# Side-chain preferences of a minibinder against a MarR family protein

The target was a member of the MarR family, a group best known as bacterial transcriptional regulators. Its binding site combined the N-terminal segment and neighbouring strands with a helical face rich in lysine and arginine and the loops nearby.

Target sequence: MLINADDFEAVASGRFDTAFRRWVRPAAKAGGTLTTAAGVLAIDAVDVVALNAVTAEDLKRAGFQARSDLDAMLGNREGSLYRIRLRYLGEDPRAALRENAVLSEAEADTIAQTLARMDGTTPWVRRTLELIGSQPGHSAQELAKVLEVAPAKVKSNVRRLKALGLTESLSVGYRLSPRGKAWLDKPIASA

Starting binder, 64 residues: SITLEEVLNAPKIKKAVDESPEKREFIEILFKAFLNDKEPQVAIDEDFEKLWDEFERAAEELEQ

This is the structural model for those sequences.
């Protein structure tokens, strides 16, 4: 399931709590989550509903002023009509990880082992983190020129580092998280 | 440079987008963000996170 930025903001602010989708088969589950850098939504319920059973309240909860607006959004899509109840959970849990600059020896060792596996036979991780740290806000294309790899490779590599809480995406380019900076500033005992 | 058509025809992406108009919309958003060197602005589940991995793999291959 995909929610665009405007609808995410509407749910996060409490204006909407409902979405409608037409799916041939279920594409979301109650208890699932939707994640973006701006935060996390819970999927509280996923119900199949008849189009003629959609109430004026359901329309308002989904941000539609009229049923014709819902009909236009659904278009000629095939499948069942799903009504999805959404709730803002808060910030992305990876946001808390990125802000945690206090690394225990065990955490530092776990990160080092993970980064060593990512490096493979041609180390790239430390050089990439150092470049992002010295060139904050530089685009993937600009970083790719220095790193001598394709821009898609830079984006893939940085997305893997972001999953570990070491980098943050800006509207253009990247910066080190507080955790990523703490990792780089840590003395290299075994390297 | 890569094209949207080349990405949509990558085997694993084509299978996913043929089954889901929403997944096709997602690939189009990723491609636009890729061309403009920007972060995509969408909330997604784990299934779409895996499709994002496939997009990055396809884009990397096509840039070679």
């Amino acid at each position: 399931m995909l929610i665009n930025a405007d609808d995410f903001e509407a749910v996060a602010s409490g204006r909407f709590d409902t979405a409608f989708r037409r799916w041939v088969r279920p594409a979301a589950k109650a208890g699932g989550t939707l994640t973006t850098a701006a935060g996390v939504l819970a999927i509280d319920a996923v119900d199949v509903v008849a189009l003629n059973a959609v109430t004026a309240e359901d329309l308002k909860r989904a941000g539609f002023q009229a049923r014709s607006d819902l009909d236009a959004m659904l278009g000629n899509r095939e499948g069942s009509l799903y009504r999805i109840r959404l709730r803002y959970l808060g910030e992305d849990p990876r946001a808390a990880l990125r802000e945690n600059a206090v690394l225990s020896e065990a955490e530092a060792d776990t990160i080092a082992q993970t980064l060593a596996r990512m490096d493979g036979t041609t180390p790239w991780v430390r050089r990439t983190l150092e470049l992002i740290g010295s060139q904050p806000g530089h685009s993937a294309q600009e970083l790719a020129k220095v790193l001598e790899v394709a821009p898609a490779k830079v984006k893939s590599n940085v997305r893997r580092l972001k999953a570990l809480g070491l980098t943050e995406s800006l509207s253009v380019g990247y910066r080190l998280s507080p955790r990523g900076k703490a990792w780089l500033d840590k003395p290299i005992a075994s390297a | 440079s890569i094209t949207l058509e080349e990405v949509l025809n990558a085997p694993k992406i084509k299978k996913a987008v043929d089954e889901s108009p929403e997944k096709r919309e997602f690939i189009e958003i990723l491609f636009k963000a890729f061309l403009n060197d920007k972060e995509p602005q969408v909330a997604i589940d784990e299934d779409f996170e895996k499709l994002w991995d496939e997009f990055e793999r396809a884009a990397e291959e096509l840039e070679q």

All structures and binding effects described here were computed, and experiments might show otherwise. Each design was built on the best one so far, the incumbent, and compared with it.

## The binder loop at position 37

The predicted interaction with the target was essentially unaffected by Asp37Ser. The binder's aspartate had hydrogen-bonded to the target's Ser139 and the backbone of Ala140 and Gln141, and formed a salt bridge with Lys155. Serine only grazed this region, suggesting that these bonds brought little net benefit, perhaps because polar groups must shed water to form them. The starting design remained the incumbent.

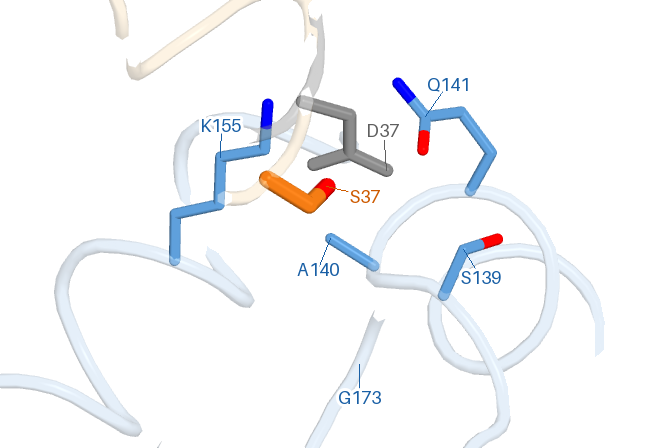
Asp37Ser near the target's Ser139, Ala140, Gln141 and Lys155, with the old side chain gray, the new one orange and target residues blue. Only one of the repeated predictions is pictured each time, with dashes for its possible hydrogen bonds; only those that persist from model to model count as bonds in the text.

Predicted affinity for the Asp37Gly variant stayed about the same. Removing the side chain cost the same polar contacts, along with a backbone hydrogen bond between the binder's Glu49 and the target's Arg159. Aspartate was retained, although it appeared dispensable.

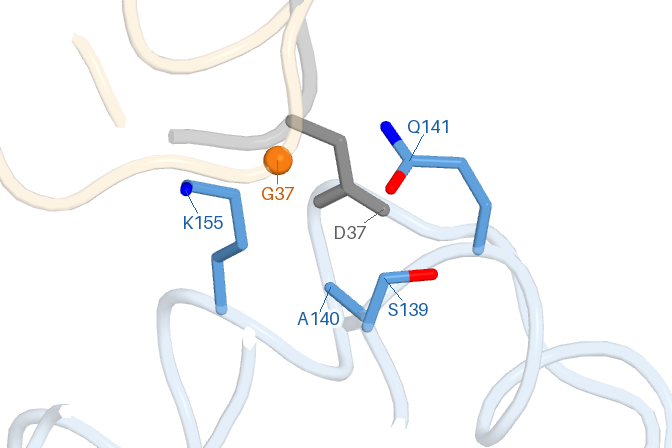
Asp37Gly near the target's Ser139, Ala140, Gln141 and Lys155.

## The binder's C-terminal helix

One would expect the Glu60Val variant to bind more tightly than the incumbent. Glutamate had rested against the target's Ala152 and Lys153 and paired with the lysine's charge. Valine kept the packing without the salt bridge, and the Glu49 backbone bond to Arg159 was again lost. A compact nonpolar group probably suited the alanine's methyl group and the lysine's hydrocarbon stem better. The mutation was carried forward.

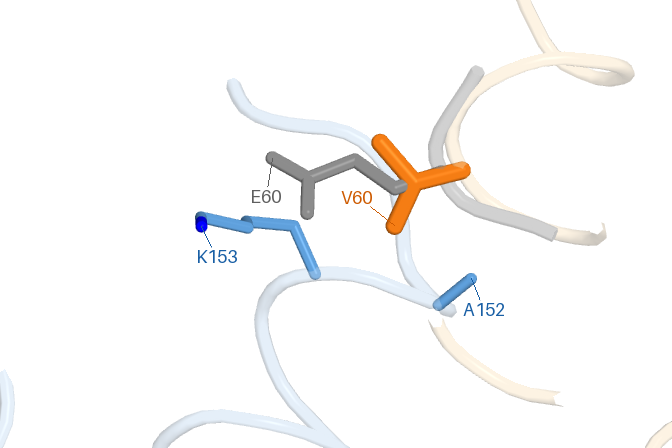
Glu60Val beside the target's Ala152 and Lys153.

Phe55Tyr greatly improved predicted binding and was adopted. Neither aromatic residue made lasting contact with the target. Elsewhere, the binder's Glu25, Phe34 and Glu39 gained packing against the target's Leu2, Pro151 and Tyr174, respectively, while Asp37 lost its salt bridge to Lys155. The added hydroxyl may have adjusted the binder's own structure, but the contacts did not establish a cause.

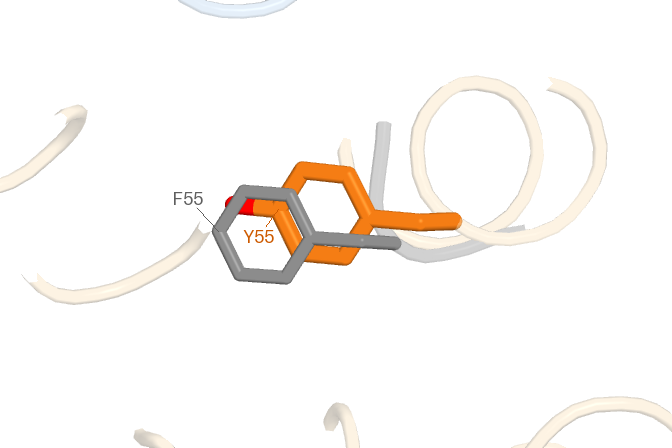
Phe55Tyr, with no target residue close enough to be drawn.

## Around the target's Leu2 and helical face

The modelled interaction suffered with Phe26Arg, which was rejected. This phenylalanine, in the binder's third helix, had packed against the target's Leu2, whereas arginine merely brushed Met1 and Ala27. The binder's Glu22 also lost its contacts with Leu2 and Arg21. Although the binder's Ile29 now reached Leu2, a charged side chain seemed a poor substitute for the ring beside this hydrophobic residue.

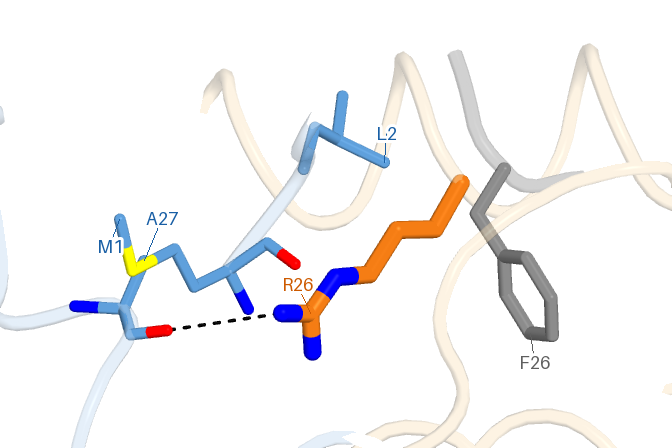
Phe26Arg near the target's Met1, Leu2 and Ala27.

Predicted affinity for the Val60Ile variant was about level with the incumbent's. Isoleucine covered the target's Ala152 and Lys153 as valine had. The binder's Glu56 gained a hydrogen bond to Ser156, while its Glu63 lost one to the Lys153 backbone. Either branched nonpolar residue appeared adequate, and valine stayed.

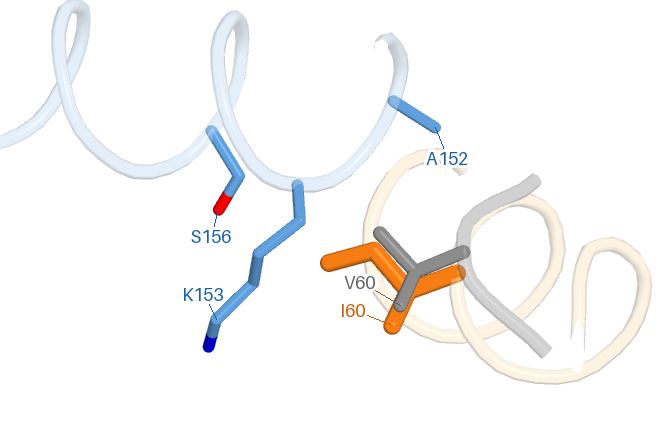
Val60Ile near the target's Ala152, Lys153 and Ser156.

The Glu56Pro variant would be expected to bind far more weakly, and it was discarded. Glutamate had lain against the target's Ser156 and Arg159 and formed a salt bridge with the arginine. With proline, the binder could not be placed reliably. Proline lacks both the charge and the amide hydrogen needed within a helix, so damage to the C-terminal helix may have compounded the lost pairing.

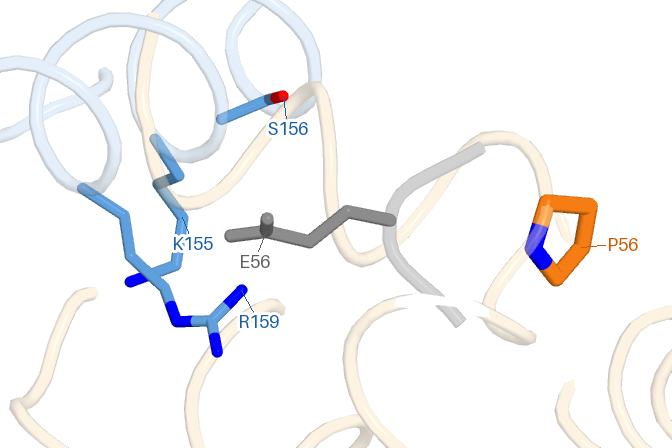
Glu56Pro laid onto the earlier design's pose, near the target's Lys155, Ser156 and Arg159.

Phe48His had no appreciable effect on predicted binding. Phenylalanine, in the binder's C-terminal helix, had packed on the target's Met1 and Leu2. Histidine gave up Leu2 but stayed against Met1 and hydrogen-bonded to its backbone, while the binder's Glu22 rearranged its contacts. The new bond plausibly offset the lost packing, and the incumbent stood.

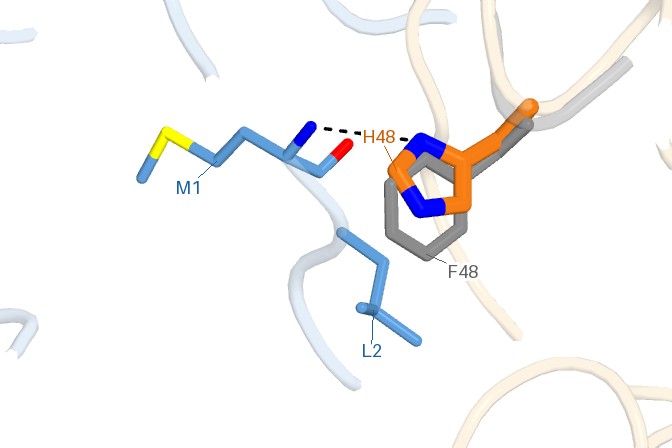
Phe48His beside the target's Met1 and Leu2.

## The binder loop and its flanking helices

The predicted interaction benefited from Glu22Val + Val42Ser + Ala43Gly, which became the incumbent. In the binder's third helix, Val22 kept packing on the target's Leu2 but abandoned glutamate's contact with Met1, its hydrogen bonds to Leu2 and Trp23, and its salt bridge with Arg21. In the loop, Ser42 lost valine's packing on Leu2 and its backbone bond to Thr36. Gly43 preserved the backbone pairing with Ile3 without alanine's packing on Ile3 and Thr36. A nonpolar neighbour for Leu2 or a more adaptable loop might have helped, but this design could not separate the contributions.

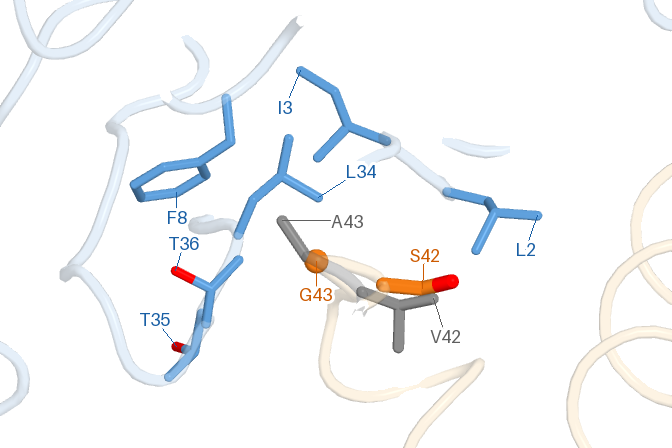
Ala43Gly and Val42Ser near the target's Leu2, Ile3, Thr35 and Thr36.

Predicted affinity for the Lys38Gly variant fell sharply, and the mutation was dropped. The binder's lysine had packed against the target's Val172 and hydrogen-bonded through its backbone to Lys155. Glycine held neither contact, and the adjacent Asp37 lost its bonds to Ala140 and Gln141. New polar contacts from the binder's Phe34 and Glu39 did not compensate. Lost packing and added flexibility probably unsettled this part of the loop.

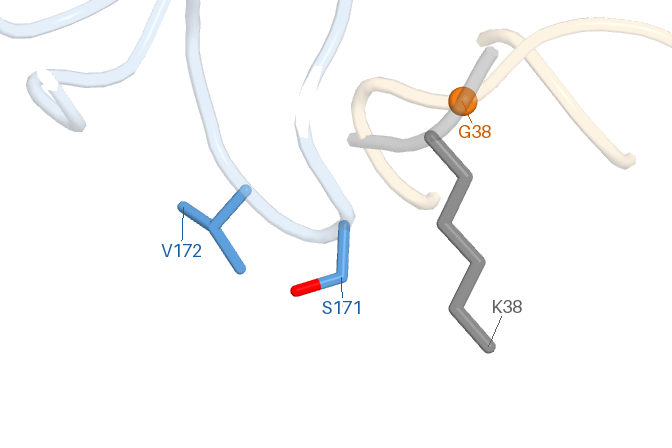
Lys38Gly near the target's Ser171 and Val172.

One would expect the Ser42Val variant to bind about as tightly as the incumbent. Serine had only skimmed the target, and restoring valine recovered packing on its Leu2. The earlier gain therefore probably arose from position 22, position 43 or both. Serine was kept.

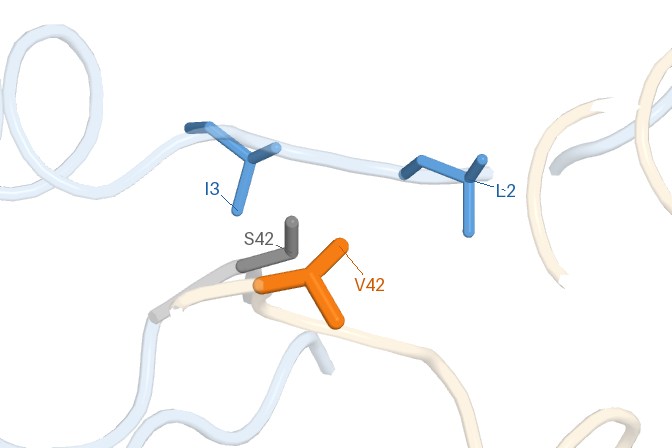
Ser42Val beside the target's Leu2 and Ile3.

Phe26Leu + Asp45Ile + Trp52Tyr severely weakened predicted binding and was rejected. The binder's Phe26 had packed on the target's Leu2, Asp45 had bonded to the Met1 backbone, and Trp52 had lain against Arg159. No dependable pose emerged for the variant. Shrinking the aromatic residues and removing a carboxylate near the target's amino terminus could each have hurt, but none could be singled out.

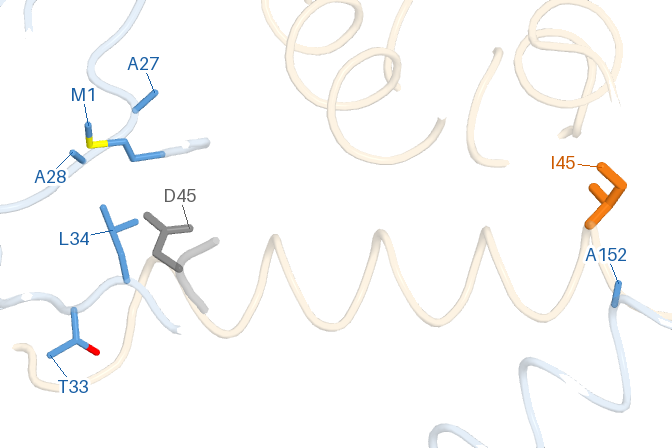
Asp45Ile laid onto the earlier design's pose, near the target's Met1, Ala27, Ala28 and Thr33.

The modelled interaction was largely unaffected by Ile44Val. Both binder residues paired with the target's Thr35 through the backbone, which plausibly made the missing carbon unimportant. The binder's Glu19 gained a salt bridge with Arg25 and its Asp45 packed on Met1, while its Glu25 left Leu2. Isoleucine remained.

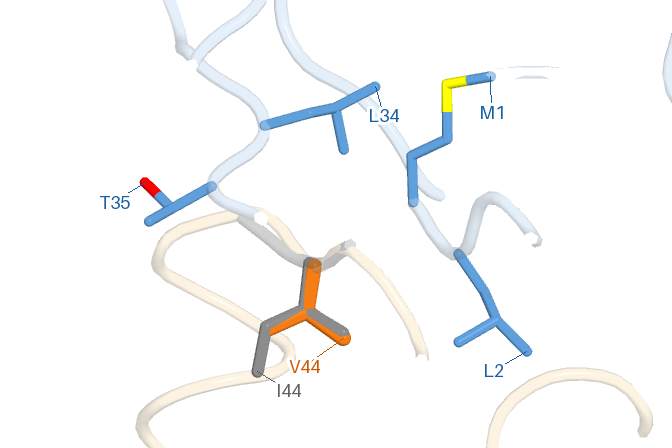
Ile44Val near the target's Met1, Leu2, Leu34 and Thr35.

Predicted affinity for Val22Ile + Ile44Val + Glu63Pro dropped steeply, with no credible pose, and the incumbent stood. The binder's Val22 had touched the target's Leu2, and Ile44 had paired with Thr35. Glu63, near the binder's C-terminus, had packed along Ala150 to Ala152 and bonded to the backbone of Ala152 and Lys153. Because Ile44Val alone was tolerated, suspicion fell on the other mutations, particularly proline, which cannot reproduce glutamate's side-chain bonds, though neither was isolated.

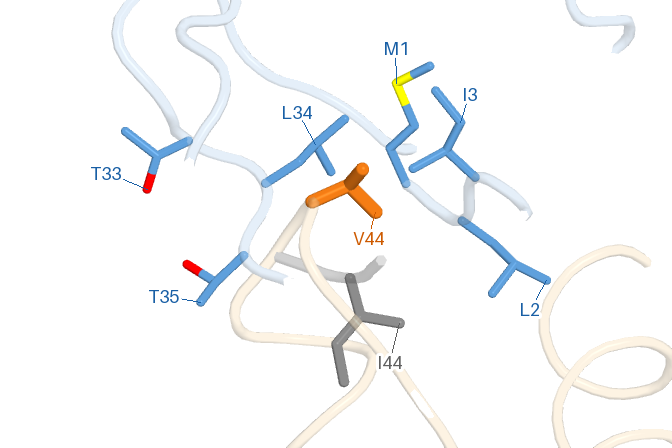
Ile44Val laid onto the earlier design's pose, near the target's Met1, Leu2, Leu34 and Thr35.

The Phe34Leu + Gln41Leu + Val60Gln variant would be expected to bind much more weakly, and it was not retained. The binder's Phe34 had covered the target's Pro151, Ala152 and Lys155, Val60 had covered Ala152 and Lys153, and Gln41 in the loop had made only glancing contact. The variant's placement was too uncertain to interpret. Reduced nonpolar cover around Ala152 was a plausible but unproven cause.

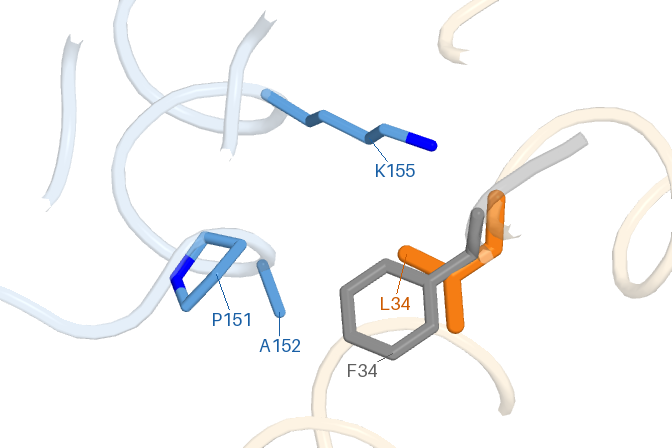
Phe34Leu beside the target's Pro151, Ala152 and Lys155.

## The interface as a whole

The best design carried Glu22Val + Val42Ser + Ala43Gly + Phe55Tyr + Glu60Val. It had a confidently modelled interface and was predicted to bind far better than the starting design.

Final binder sequence: SITLEEVLNAPKIKKAVDESPVKREFIEILFKAFLNDKEPQSGIDEDFEKLWDEYERAAVELEQ

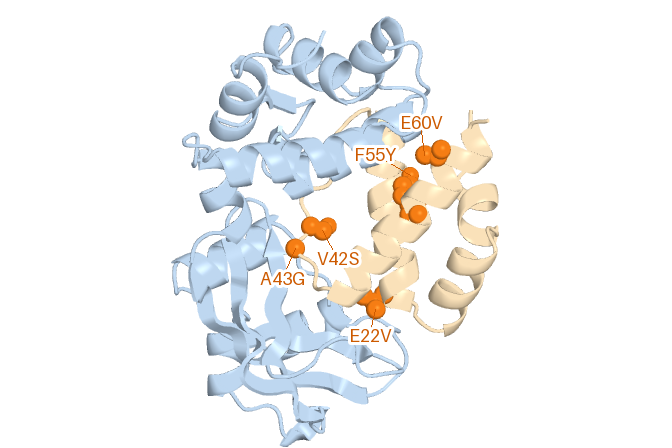
The final complex, with the target pale blue, the binder pale orange and side chains that differ from the start shown as orange spheres.

The predictions favored nonpolar cover at two parts of the target. Its Leu2 was met by the binder's Val22, Phe26 and Phe48, although histidine also served at position 48. Its Ala152 region was met by Phe34 and by position 60, where valine or isoleucine was preferred to glutamate. Between these patches, binder residues 43 to 45 paired through their backbones with the target's Ile3, Thr35 and Met1.

Acidic binder residues complemented the basic face, with Glu39 at Lys155, and Glu49, Asp53 and Glu56 joining Trp52 around Arg159, though most were never varied individually. The predictions also favored tyrosine at binder position 55, away from the target, and lysine at 38, while tolerating the alternatives tried at 37, 42 and 44. They argued against arginine at 26, glycine at 38 and proline at 56, and less conclusively against changing Phe34, Asp45, Trp52 or Glu63.